# An antibody Fv against a bacterial histidine triad nucleotide-binding protein

The target was a bacterial histidine triad nucleotide-binding protein, with the sequence: MNDSLFTKIRKGEIPGNIVYQDELCFAIEDIAPQAPIHILIIPIKEIEKVSDTSEEDINLLGHLLHVSKKIAQDHNLDNSYRLIINNGAKAGQTVFHIHVHLLGGKSLEWHPA

The starting Fv, numbered sequentially along each chain, was: VH: DVQLQESGPSLVKPSQTLSLTCSVTGDSFRASVLSWIRKFPGNRLEYMGYVGFDGGAFYNPSLKSRISITRDTSKNQYYLDLNSVTTEDTATYYCANRTLNYWGQGTLVTVSA VL: DIVLTQSPATLSVTPGNSVSLSCRASQSIGSHLHWYQQKSHESPRLLIKYASISMSGIPSRFSGSGSGTDFTLSINSVETEDFGMYFCQQSYGGLYTFGGGTKLEIK

Folding the sequences together gives this model.
């Protein structure tokens, strides 16, 4: 298996704006932002989709949400932001490495589908 | 909250290595990617580089041959080494997190014979 | 390198009046422009992220606007505590760069 696009960014093999890093995950700015703040929170462990996780990944998934909260606080978004995880190509996933979209900095209209 | 504090010599002779420490206390989670910035006399700010959680570093190309940024996770300390200094390296040196939300108080380093 | 040009270099204002500080980027940087205040002998203080998002605890008289290459920091009804240096900084490129600063001083 080749490294994912996000793993290559983490390793410095391709450009990306890393804004957070810990033992379990890292965060980068999205190159095509959909809101004034659009940050991706990404586990270091390469799991393609949420649907591919198991019970051993529960703490990892919880950690991604916790980091998302802290990043939102650092951007003064702790009152209003949206977290999105796309699972599968038909749901809009384009990089098959789990990532949480953190969107904020504007009013976000409700468009569930 | 996270607290950042720079320490090191205030006077360095030309051709020597400038070595500074950034000590992190409190919520070190927010300083997992740590930057060094300097402010020259005349108020020009320069981003020097960062070191990530895994020890990988990014350096300003103008400094690349002379700079090393490292970390010791067991001490929550980050280090700046700048080799072969000249009087033009006289500046106030700051450590800060990657997104520049949290800054140390700064330390003035004078390079003089 | 992405060059940020701030103007004016010095801005003299009577407290109570409003001012605008300009930052122009050498290429489009979207909204990846941030504003800092630095008073004498202090470290920089982040005021505005991503062109227009005010940080917690920043007085409402500070606001930011712009996108692409032209950015503005506005201070409505300047107070004496606002005097000092103001810097813009971009995070669009891998190498962060800062503007040359605007000194806000009492007229």
């Amino acid at each position: 298996m080749n490294d994912s696009l996000f793993t290559k960014i983490r390793k410095g093999e391709i450009p990306g704006n890393i804004v957070y890093q810990d033992e379990l995950c890292f965060a980068i700015e999205d190159i095509a932002p959909q809101a004034p703040i659009h940050i991706l929170i990404i586990p270091i462990k390469e799991i393609e989709k949420v649907s591919d996780t198991s019970e051993e990944d529960i703490n990892l998934l919880g950690h991604l949400l916790h980091v998302s909260k802290k990043i939102a606080q650092d951007h003064n978004l702790d009152n209003s932001y949206r977290l999105i995880i796309n699972n599968g190509a038909k749901a809009g996933q384009t990089v098959f490495h789990i990532h949480v979209h953190l969107l904020g900095g504007k009013s976000l209209e409700w468009h569930p589908a | 909250d996270v607290q950042l504090q720079e320490s090191g010599p205030s006077l360095v002779k030309p051709s020597q290595t400038l070595s500074l420490t950034c000590s992190v206390t409190g919520d070190s989670f927010r300083a997992s990617v740590l930057s060094w910035i300097r402010k020259f006399p005349g108020n020009r700010l320069e981003y020097m580089g960062y070191v990530g959680f895994d020890g990988g570093a990014f350096y300003n190309p103008s400094l690349k041959s002379r700079i090393s940024i490292t970390r010791d996770t067991s001490k929550n300390q980050y280090y700046l080494d700048l080799n072969s200094v000249t009087t033009e390296d006289t500046a106030t040196y700051y450590c800060a997190n990657r997104t520049l939300n949290y800054w140390g108080q700064g330390t003035l380093v004078t390079v003089s014979a | 390198d992405i060059v940020l040009t701030q103007s004016p270099a010095t801005l003299s204002v009577t407290p109570g009046n409003s001012v605008s500080l300009s930052c122009r980027a050498s290429q489009s940087i979207g909204s990846h422009l941030h504003w800092y205040q630095q008073k004498s002998h202090e470290s920089p203080r982040l005021l505005i992220k991503y062109a227009s998002i005010s940080m917690s605890g920043i007085p409402s008289r500070f606001s930011g606007s712009g996108s692409g290459t032209d950015f503005t920091l506005s201070i409505n009804s300047v107070e004496t505590e606002d005097f000092g240096m103001y810097f813009c900084q971009q995070s669009y490129g891998g190498l962060y760069t800062f503007g040359g600063g605007t000194k806000l001083e009492i007229k």

All structures and effects on binding described here were computed by structure prediction, and none was measured.

## CDR-H1, CDR-L2 and neighbouring loops

The first candidate combined VL Ile53Tyr and Met55Arg, and the modelled interface deteriorated. VL Ile53 had rested against the target's Ile37 and Gly105, whereas tyrosine kept only Gly105. Arginine gave up the methionine's contact with target His75, from which VL Lys49 and Tyr50 also withdrew. Poorer cover of this surface may explain the result, and the starting design remained the current lead.

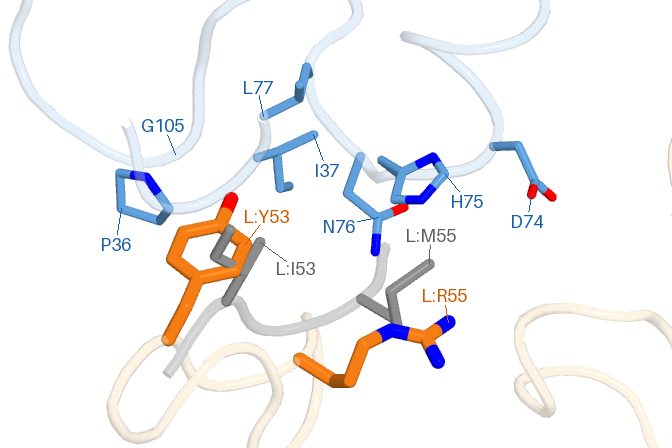
VL Ile53Tyr and Met55Arg near target Ile37, His75, Asn76 and Gly105, with old side chains in gray, new ones in orange and target residues in blue. Here and below, any dashes link polar atoms that lie close in one sampled model; the description keeps to bonds found in a majority of the models.

VH Val33Ile with VL Ser31Asn was predicted to be beneficial. The longer isoleucine retained target Tyr20 and Gln21 while reaching Ile18 and Val19, a natural fit for an aliphatic group. Asparagine formed a hydrogen bond to the backbone of target Pro36, where serine had made no lasting contact. Either change could have been responsible, and both entered the current lead.

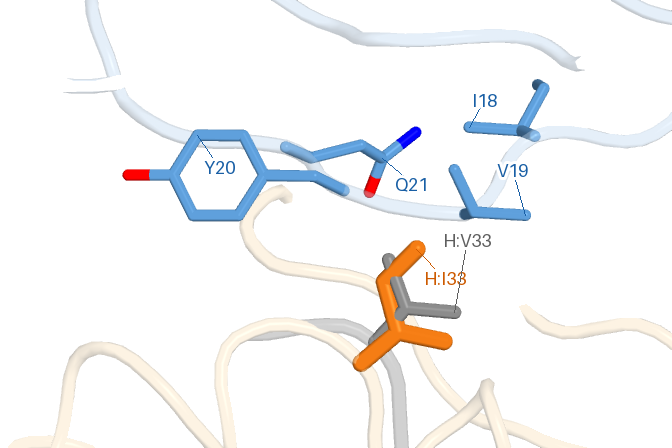
VH Val33Ile beside target Ile18, Val19, Tyr20 and Gln21.

With VH Asp54His, VL Asn31Val and VL Ser91Arg, the modelled interface deteriorated. Histidine gained a hydrogen bond to the backbone of target Asp22, but valine could offer target Pro36 only nonpolar contact. Arginine kept the main-chain bond to target Asn17 while losing the serine's bond to Glu29. These polar losses may have outweighed the gain.

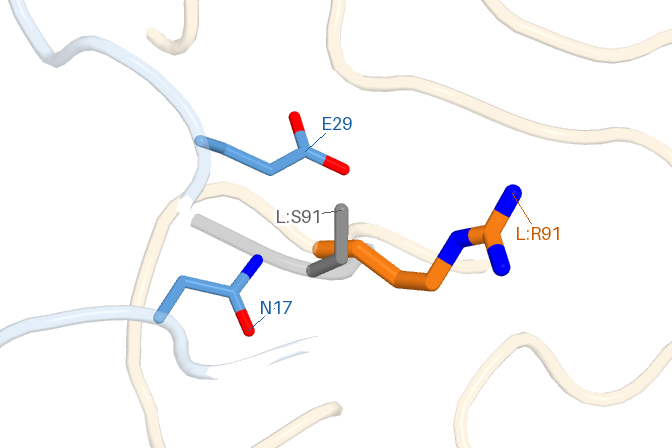
VL Ser91Arg with target Asn17 and Glu29.

The pairing of VH Arg30Glu and Ser32Gly was predicted to be severely damaging. Glutamate replaced a salt bridge to target Asp74 with a probable repulsion between like charges. Glycine lost the serine's contact with target Tyr20 and its hydrogen bond to the Gln21 backbone. VH Phe29 also came away from target Tyr20 and Lys70, suggesting a wider disturbance of CDR-H1.

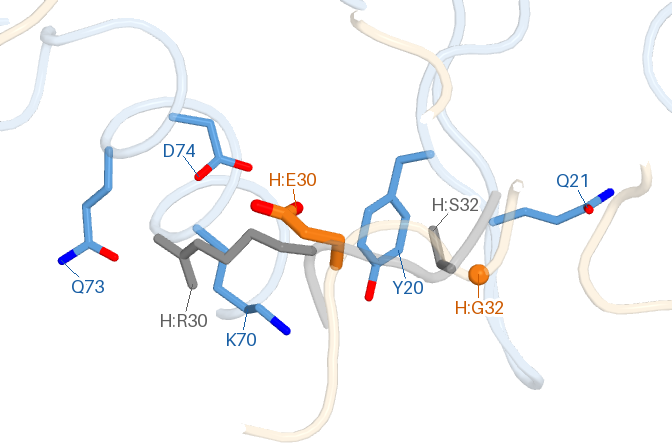
VH Arg30Glu and Ser32Gly near target Tyr20, Gln21, Lys70 and Asp74.

A candidate carrying VL Tyr50Trp, Ile53Val and Ser56Arg was predicted to be deleterious. Tryptophan added contact with target Pro36 but lost the tyrosine's hydrogen bond to Glu29, and the shorter valine held Ile37 without reaching Pro36 or Gly105. Arginine bonded to target Asn76 and formed a salt bridge with Asp78, which apparently did not compensate.

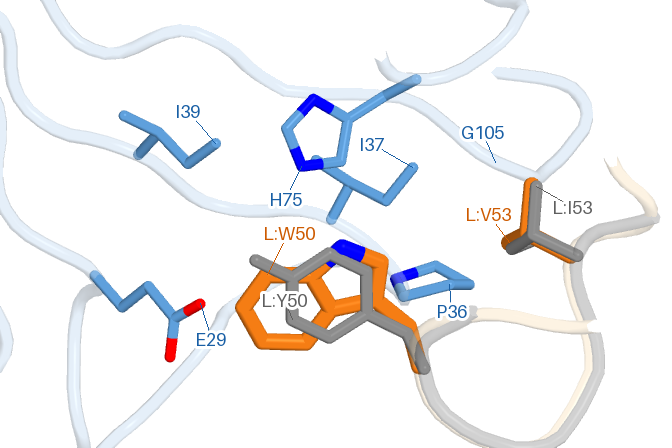
VL Tyr50Trp and Ile53Val near target Glu29, Pro36, Ile37 and His75.

The modelled interface deteriorated with VH Ser32Ile and VL Ser54Gly. Glycine preserved the main-chain hydrogen bond to target Asn76. Isoleucine, however, made no persistent contact where serine had engaged Tyr20 and the Gln21 backbone. This site probably suits a small hydroxyl-bearing residue, although neither replacement of VH Ser32 was examined alone.

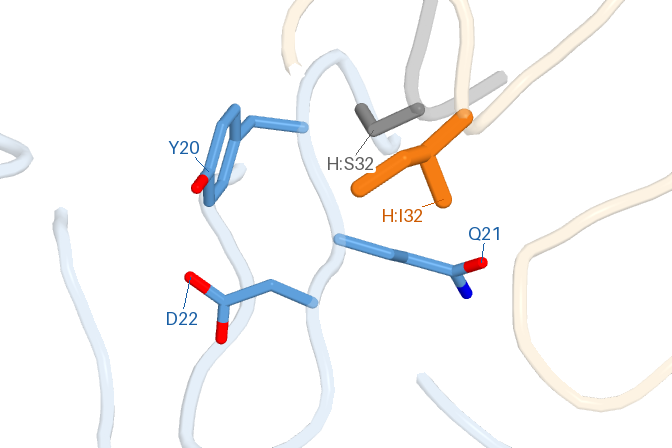
VH Ser32Ile beside target Tyr20, Gln21 and Asp22.

## CDR-H3, CDR-L3 and CDR-L1

The single change VH Thr99Arg, in CDR-H3, was predicted to be advantageous. Threonine had lain against target Val19. Arginine reached the helix instead, forming a salt bridge with Asp74, bonding to its backbone and lying against His75. A long, positively charged side chain seems well matched to this acidic site. The change joined the current lead, even though the salt bridge from VH Asp27 to target Lys70 was lost.

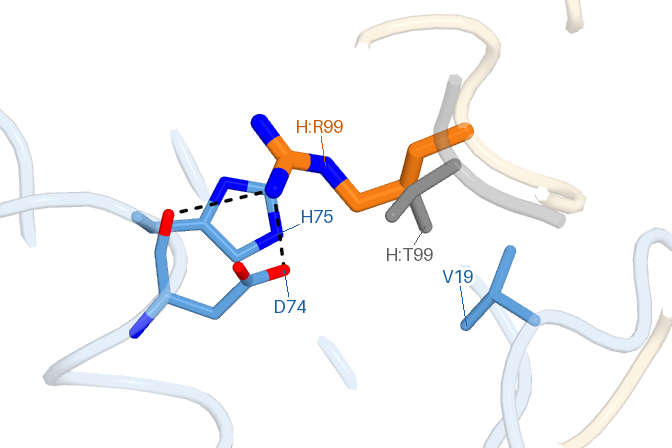
VH Thr99Arg with target Val19, Asp74 and His75.

VL Gly94Asn, in CDR-L3, was predicted to be deleterious. Glycine had only grazed target Gly16, and asparagine was similarly marginal against Gly16 and Asn17. The contacts do not explain the outcome, though the loop may need the conformational freedom of glycine.

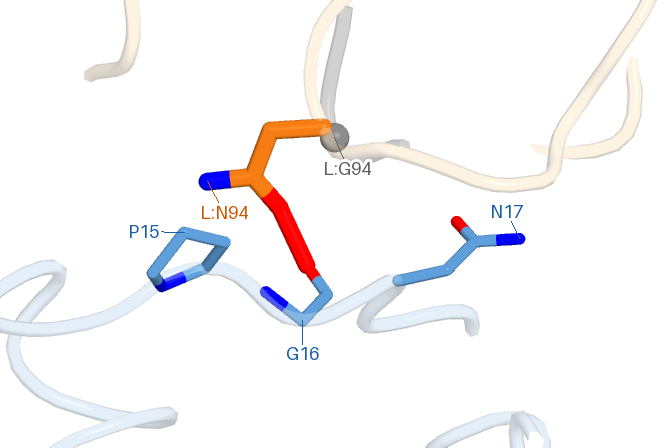
VL Gly94Asn near target Pro15, Gly16 and Asn17.

In CDR-L1, VL Gly30Asn was predicted to be neutral. Where glycine had made no stable contact, asparagine bonded to the backbone of target Ile31 and met Pro33. The added contacts brought no clear benefit, and the current lead was unchanged.

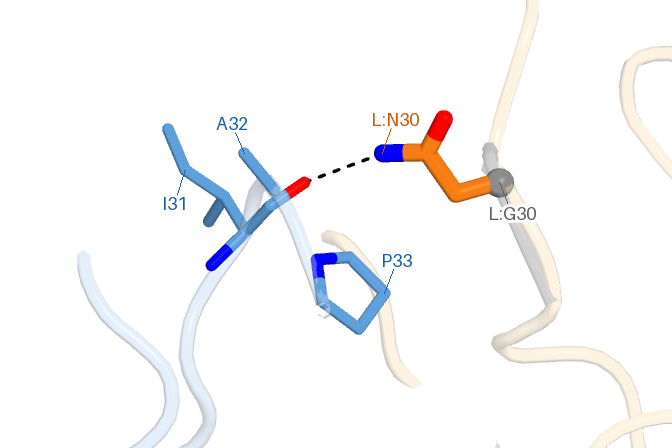
VL Gly30Asn beside target Ile31, Ala32 and Pro33.

When VL Gly30Asn was combined with VL His32Arg and Tyr92Leu, the modelled interface improved. Asparagine behaved as before. Arginine turned the histidine's hydrogen bond with target Glu29 into a salt bridge, kept the bond to the Asp30 backbone and added contact with Pro33. Leucine gave up the tyrosine's contact with target Ile31 and only brushed Asn17. The charge pairing is a plausible source of the gain, but it was not isolated. All three changes were carried forward.

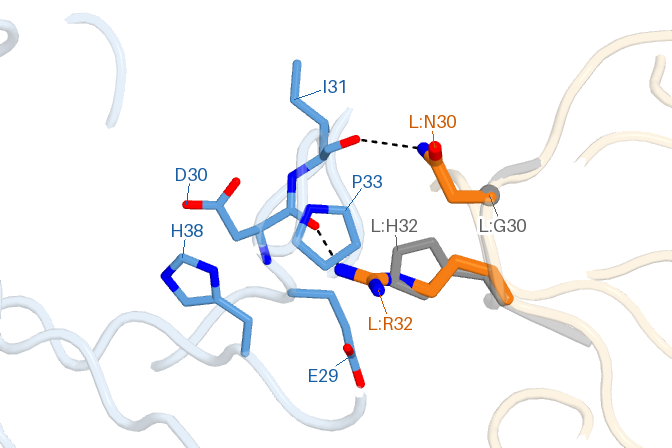
VL His32Arg and Gly30Asn near target Glu29, Asp30, Ile31 and Pro33.

## The heavy-chain contacts around target Val19 and Asp74

The modelled interface deteriorated sharply with VH Gly52Leu, VH Arg98Met and VL Asn30Leu. VH Arg98 had hydrogen-bonded to target Asn17 and the Ile18 backbone while lying over Val19. Methionine, which lacks those donors, scarcely met any of them. VL Leu30 lost the bond to the target's Ile31 backbone, while VH Leu52 gained contact with Ile18. Since VL Asn30 had been neutral alone, the loss of arginine is the more likely cause.

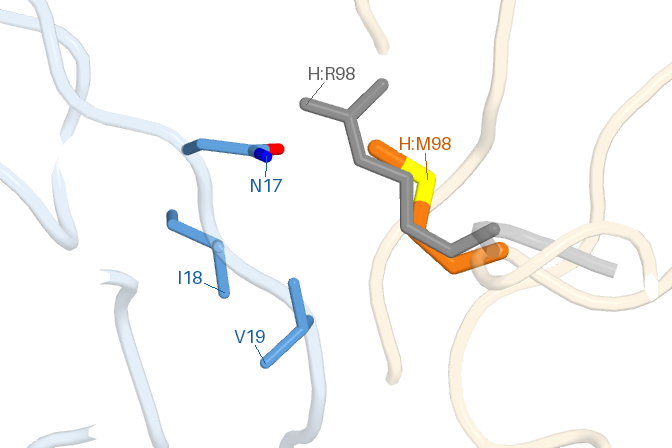
VH Arg98Met with target Asn17, Ile18 and Val19.

Together, VH Ile33Phe, Asp54Gln and Arg98Thr were predicted to be highly damaging. The candidate could not be placed reliably on the target, so its contacts cannot be interpreted. Two of the replaced residues, VH Ile33 and Arg98, had shared the target's Ile18 and Val19, and altering both may have removed an anchor.

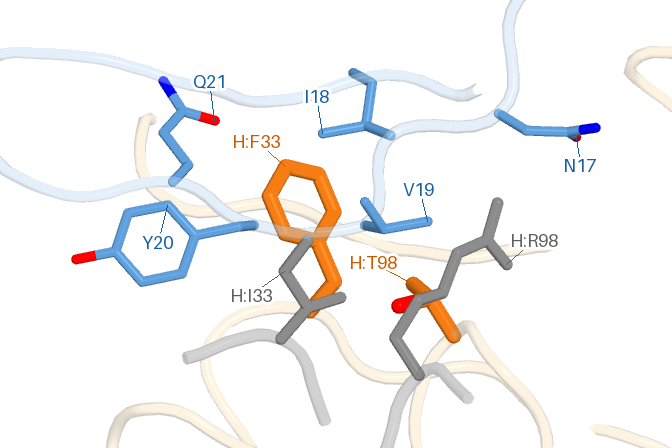
VH Ile33Phe and Arg98Thr near target Asn17 to Gln21.

VH Ile33Val with Arg99Gly was predicted to be strongly deleterious. The return to valine surrendered target Ile18 and Val19, and glycine lost all of the arginine's interactions with Asp74 and His75. Shortening both side chains presumably loosened the hold on strand and helix at once.

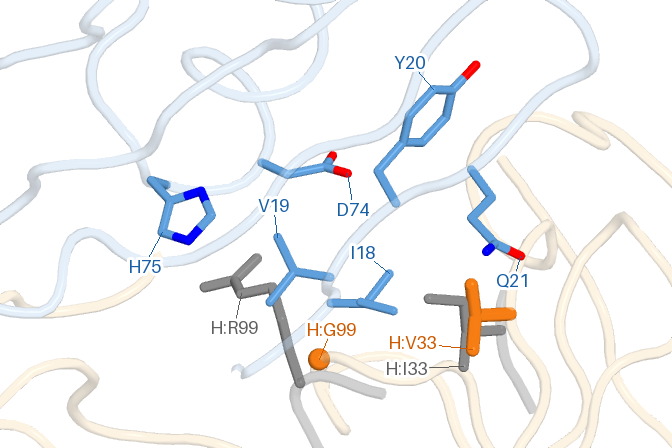
VH Ile33Val and Arg99Gly with target Ile18 to Gln21, Asp74 and His75.

A large deterioration of the modelled interface followed VH Phe29Met, VH Arg98Tyr and VL Gly93Leu. Methionine left the phenylalanine's site on target Tyr20, Lys70 and Ile71 for Asp22. Tyrosine still bonded to target Asn17 and covered Val19, but lost the bond to the Ile18 backbone. Leucine gained contact with target Pro15, Gly16 and Ile31. Both heavy-chain losses could account for the result.

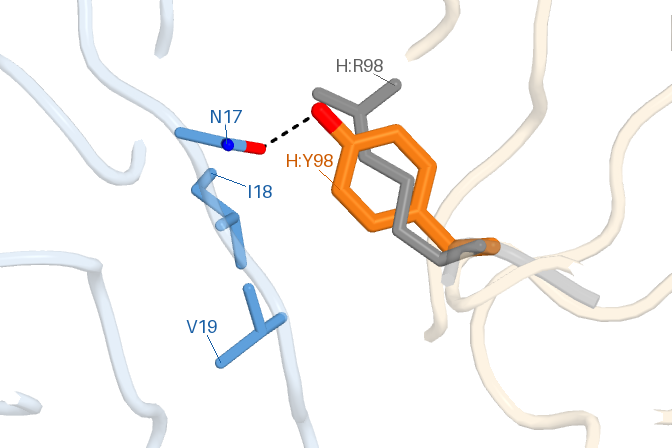
VH Arg98Tyr with target Asn17, Ile18 and Val19.

On its own, VH Arg99Leu was predicted to be damaging. Leucine touched target Val19, Asp74 and His75 but could form neither the salt bridge nor the arginine's hydrogen bonds. VL Lys49 also lost its bonds to His75. As with the original threonine, nonpolar contact appeared a poor substitute for charge and hydrogen bonding here.

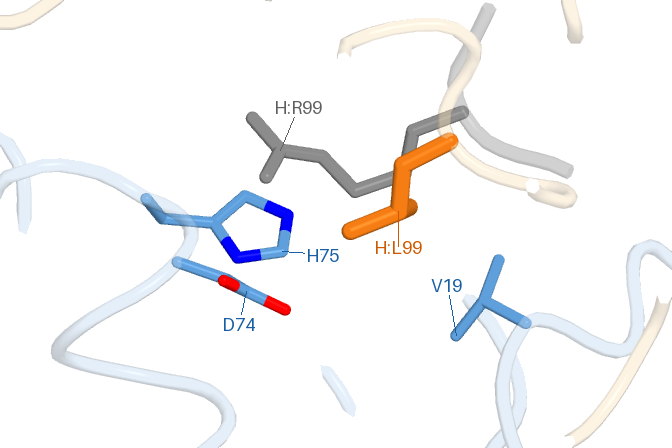
VH Arg99Leu with target Val19, Asp74 and His75.

## The flanking loops

VL Ile53Asp, in CDR-L2, was predicted to be deleterious. Isoleucine had sat against target Ile37, which aspartate hardly reached, and a hydrogen bond to target His75 passed from VL Lys49 to Tyr50. A short, charged side chain probably suits this hydrophobic spot poorly. The earlier tyrosine and valine candidates had also fared worse, though both carried other changes.

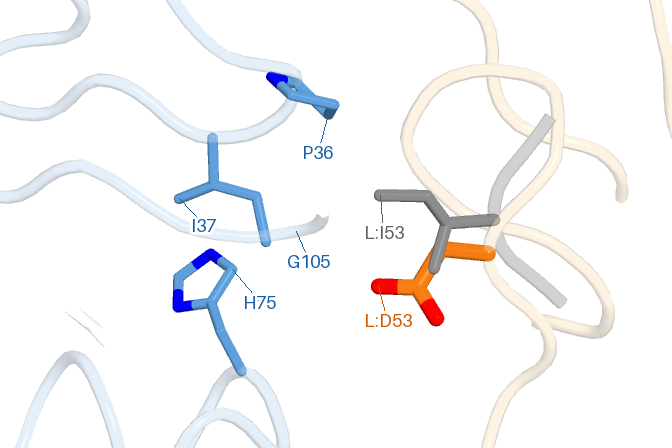
VL Ile53Asp near target Pro36, Ile37, His75 and Gly105.

With VL Ser56His and Gly94Pro, the modelled interface deteriorated. Both positions stayed marginal, near target Asn76 and Gly16 respectively, so their own contacts explain little. VH Arg99 shifted towards target Val19, losing His75 and the bond to the Asp74 backbone. An indirect effect of stiffening CDR-L3 is possible and would fit the earlier result at VL Gly94.

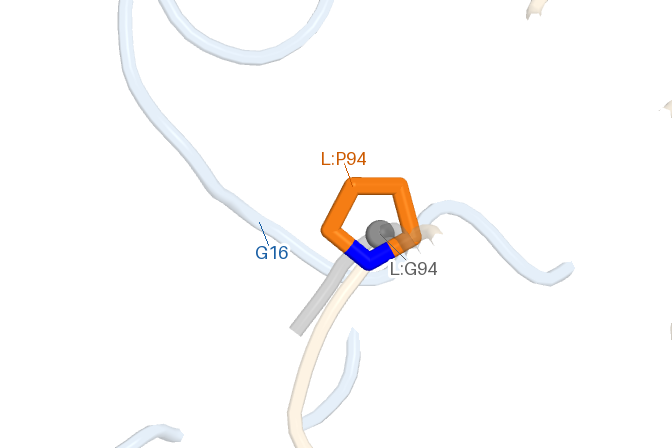
VL Gly94Pro beside target Gly16.

The combination of VH Arg30Lys, VH Ile33Tyr and VL Gly93Ser was predicted to be markedly deleterious. Lysine kept the salt bridge to target Asp74 but not the close packing, and serine made no consistent contact. Tyrosine bonded to target Gln21 but lost Val19, while VH Phe53 lost its main-chain bond to Gln21. The aromatic ring may have been too bulky for the site.

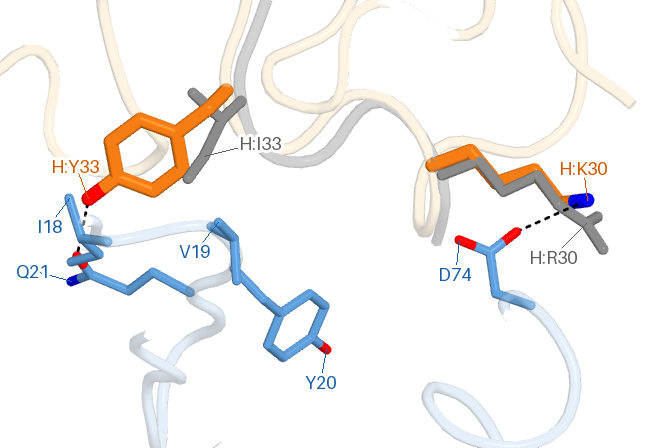
VH Ile33Tyr and Arg30Lys near target Ile18 to Gln21 and Asp74.

## The interface as a whole

The best design overall carried VH Val33Ile and Thr99Arg with VL Gly30Asn, Ser31Asn, His32Arg and Tyr92Leu. Its interface was modelled with confidence and was predicted to be far better than that of the starting Fv.

Its sequence was: VH: DVQLQESGPSLVKPSQTLSLTCSVTGDSFRASILSWIRKFPGNRLEYMGYVGFDGGAFYNPSLKSRISITRDTSKNQYYLDLNSVTTEDTATYYCANRRLNYWGQGTLVTVSA VL: DIVLTQSPATLSVTPGNSVSLSCRASQSINNRLHWYQQKSHESPRLLIKYASISMSGIPSRFSGSGSGTDFTLSINSVETEDFGMYFCQQSLGGLYTFGGGTKLEIK

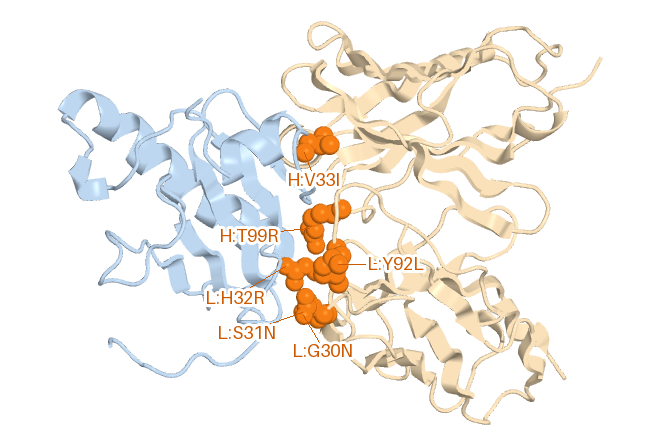
The whole final complex, with the target in pale blue, the binder in pale orange and side chains that differ from the start as orange spheres.

The predictions favored arginine opposite the target's acidic residues, with VH Arg30 and Arg99 at Asp74 and VL Arg32 at Glu29. The evidence was clearest for VH Arg99, which was examined in isolation. Along target Asn17 to Gln21, they favored hydrogen-bond donors at VH Arg98 and Ser32 around a medium-sized aliphatic residue, VH Ile33, with the aromatic VH Phe29 against Tyr20, Lys70 and Ile71. Around target Glu29, Pro36 and Ile37, the preferred arrangement kept the hydrogen bonds of VL Tyr50 and Asn31 beside the hydrophobic VL Ile53. Many of these preferences rest on combined changes and are correspondingly less certain.

The predictions argued against negative charge facing target Asp74 or Ile37, aromatic bulk at VH position 33, and replacement of VH Arg98, VH Arg99 or VL Gly94. Overall, they favored side chains matched to the target in size and charge, and seldom rewarded new peripheral contacts gained at the expense of established hydrogen bonds.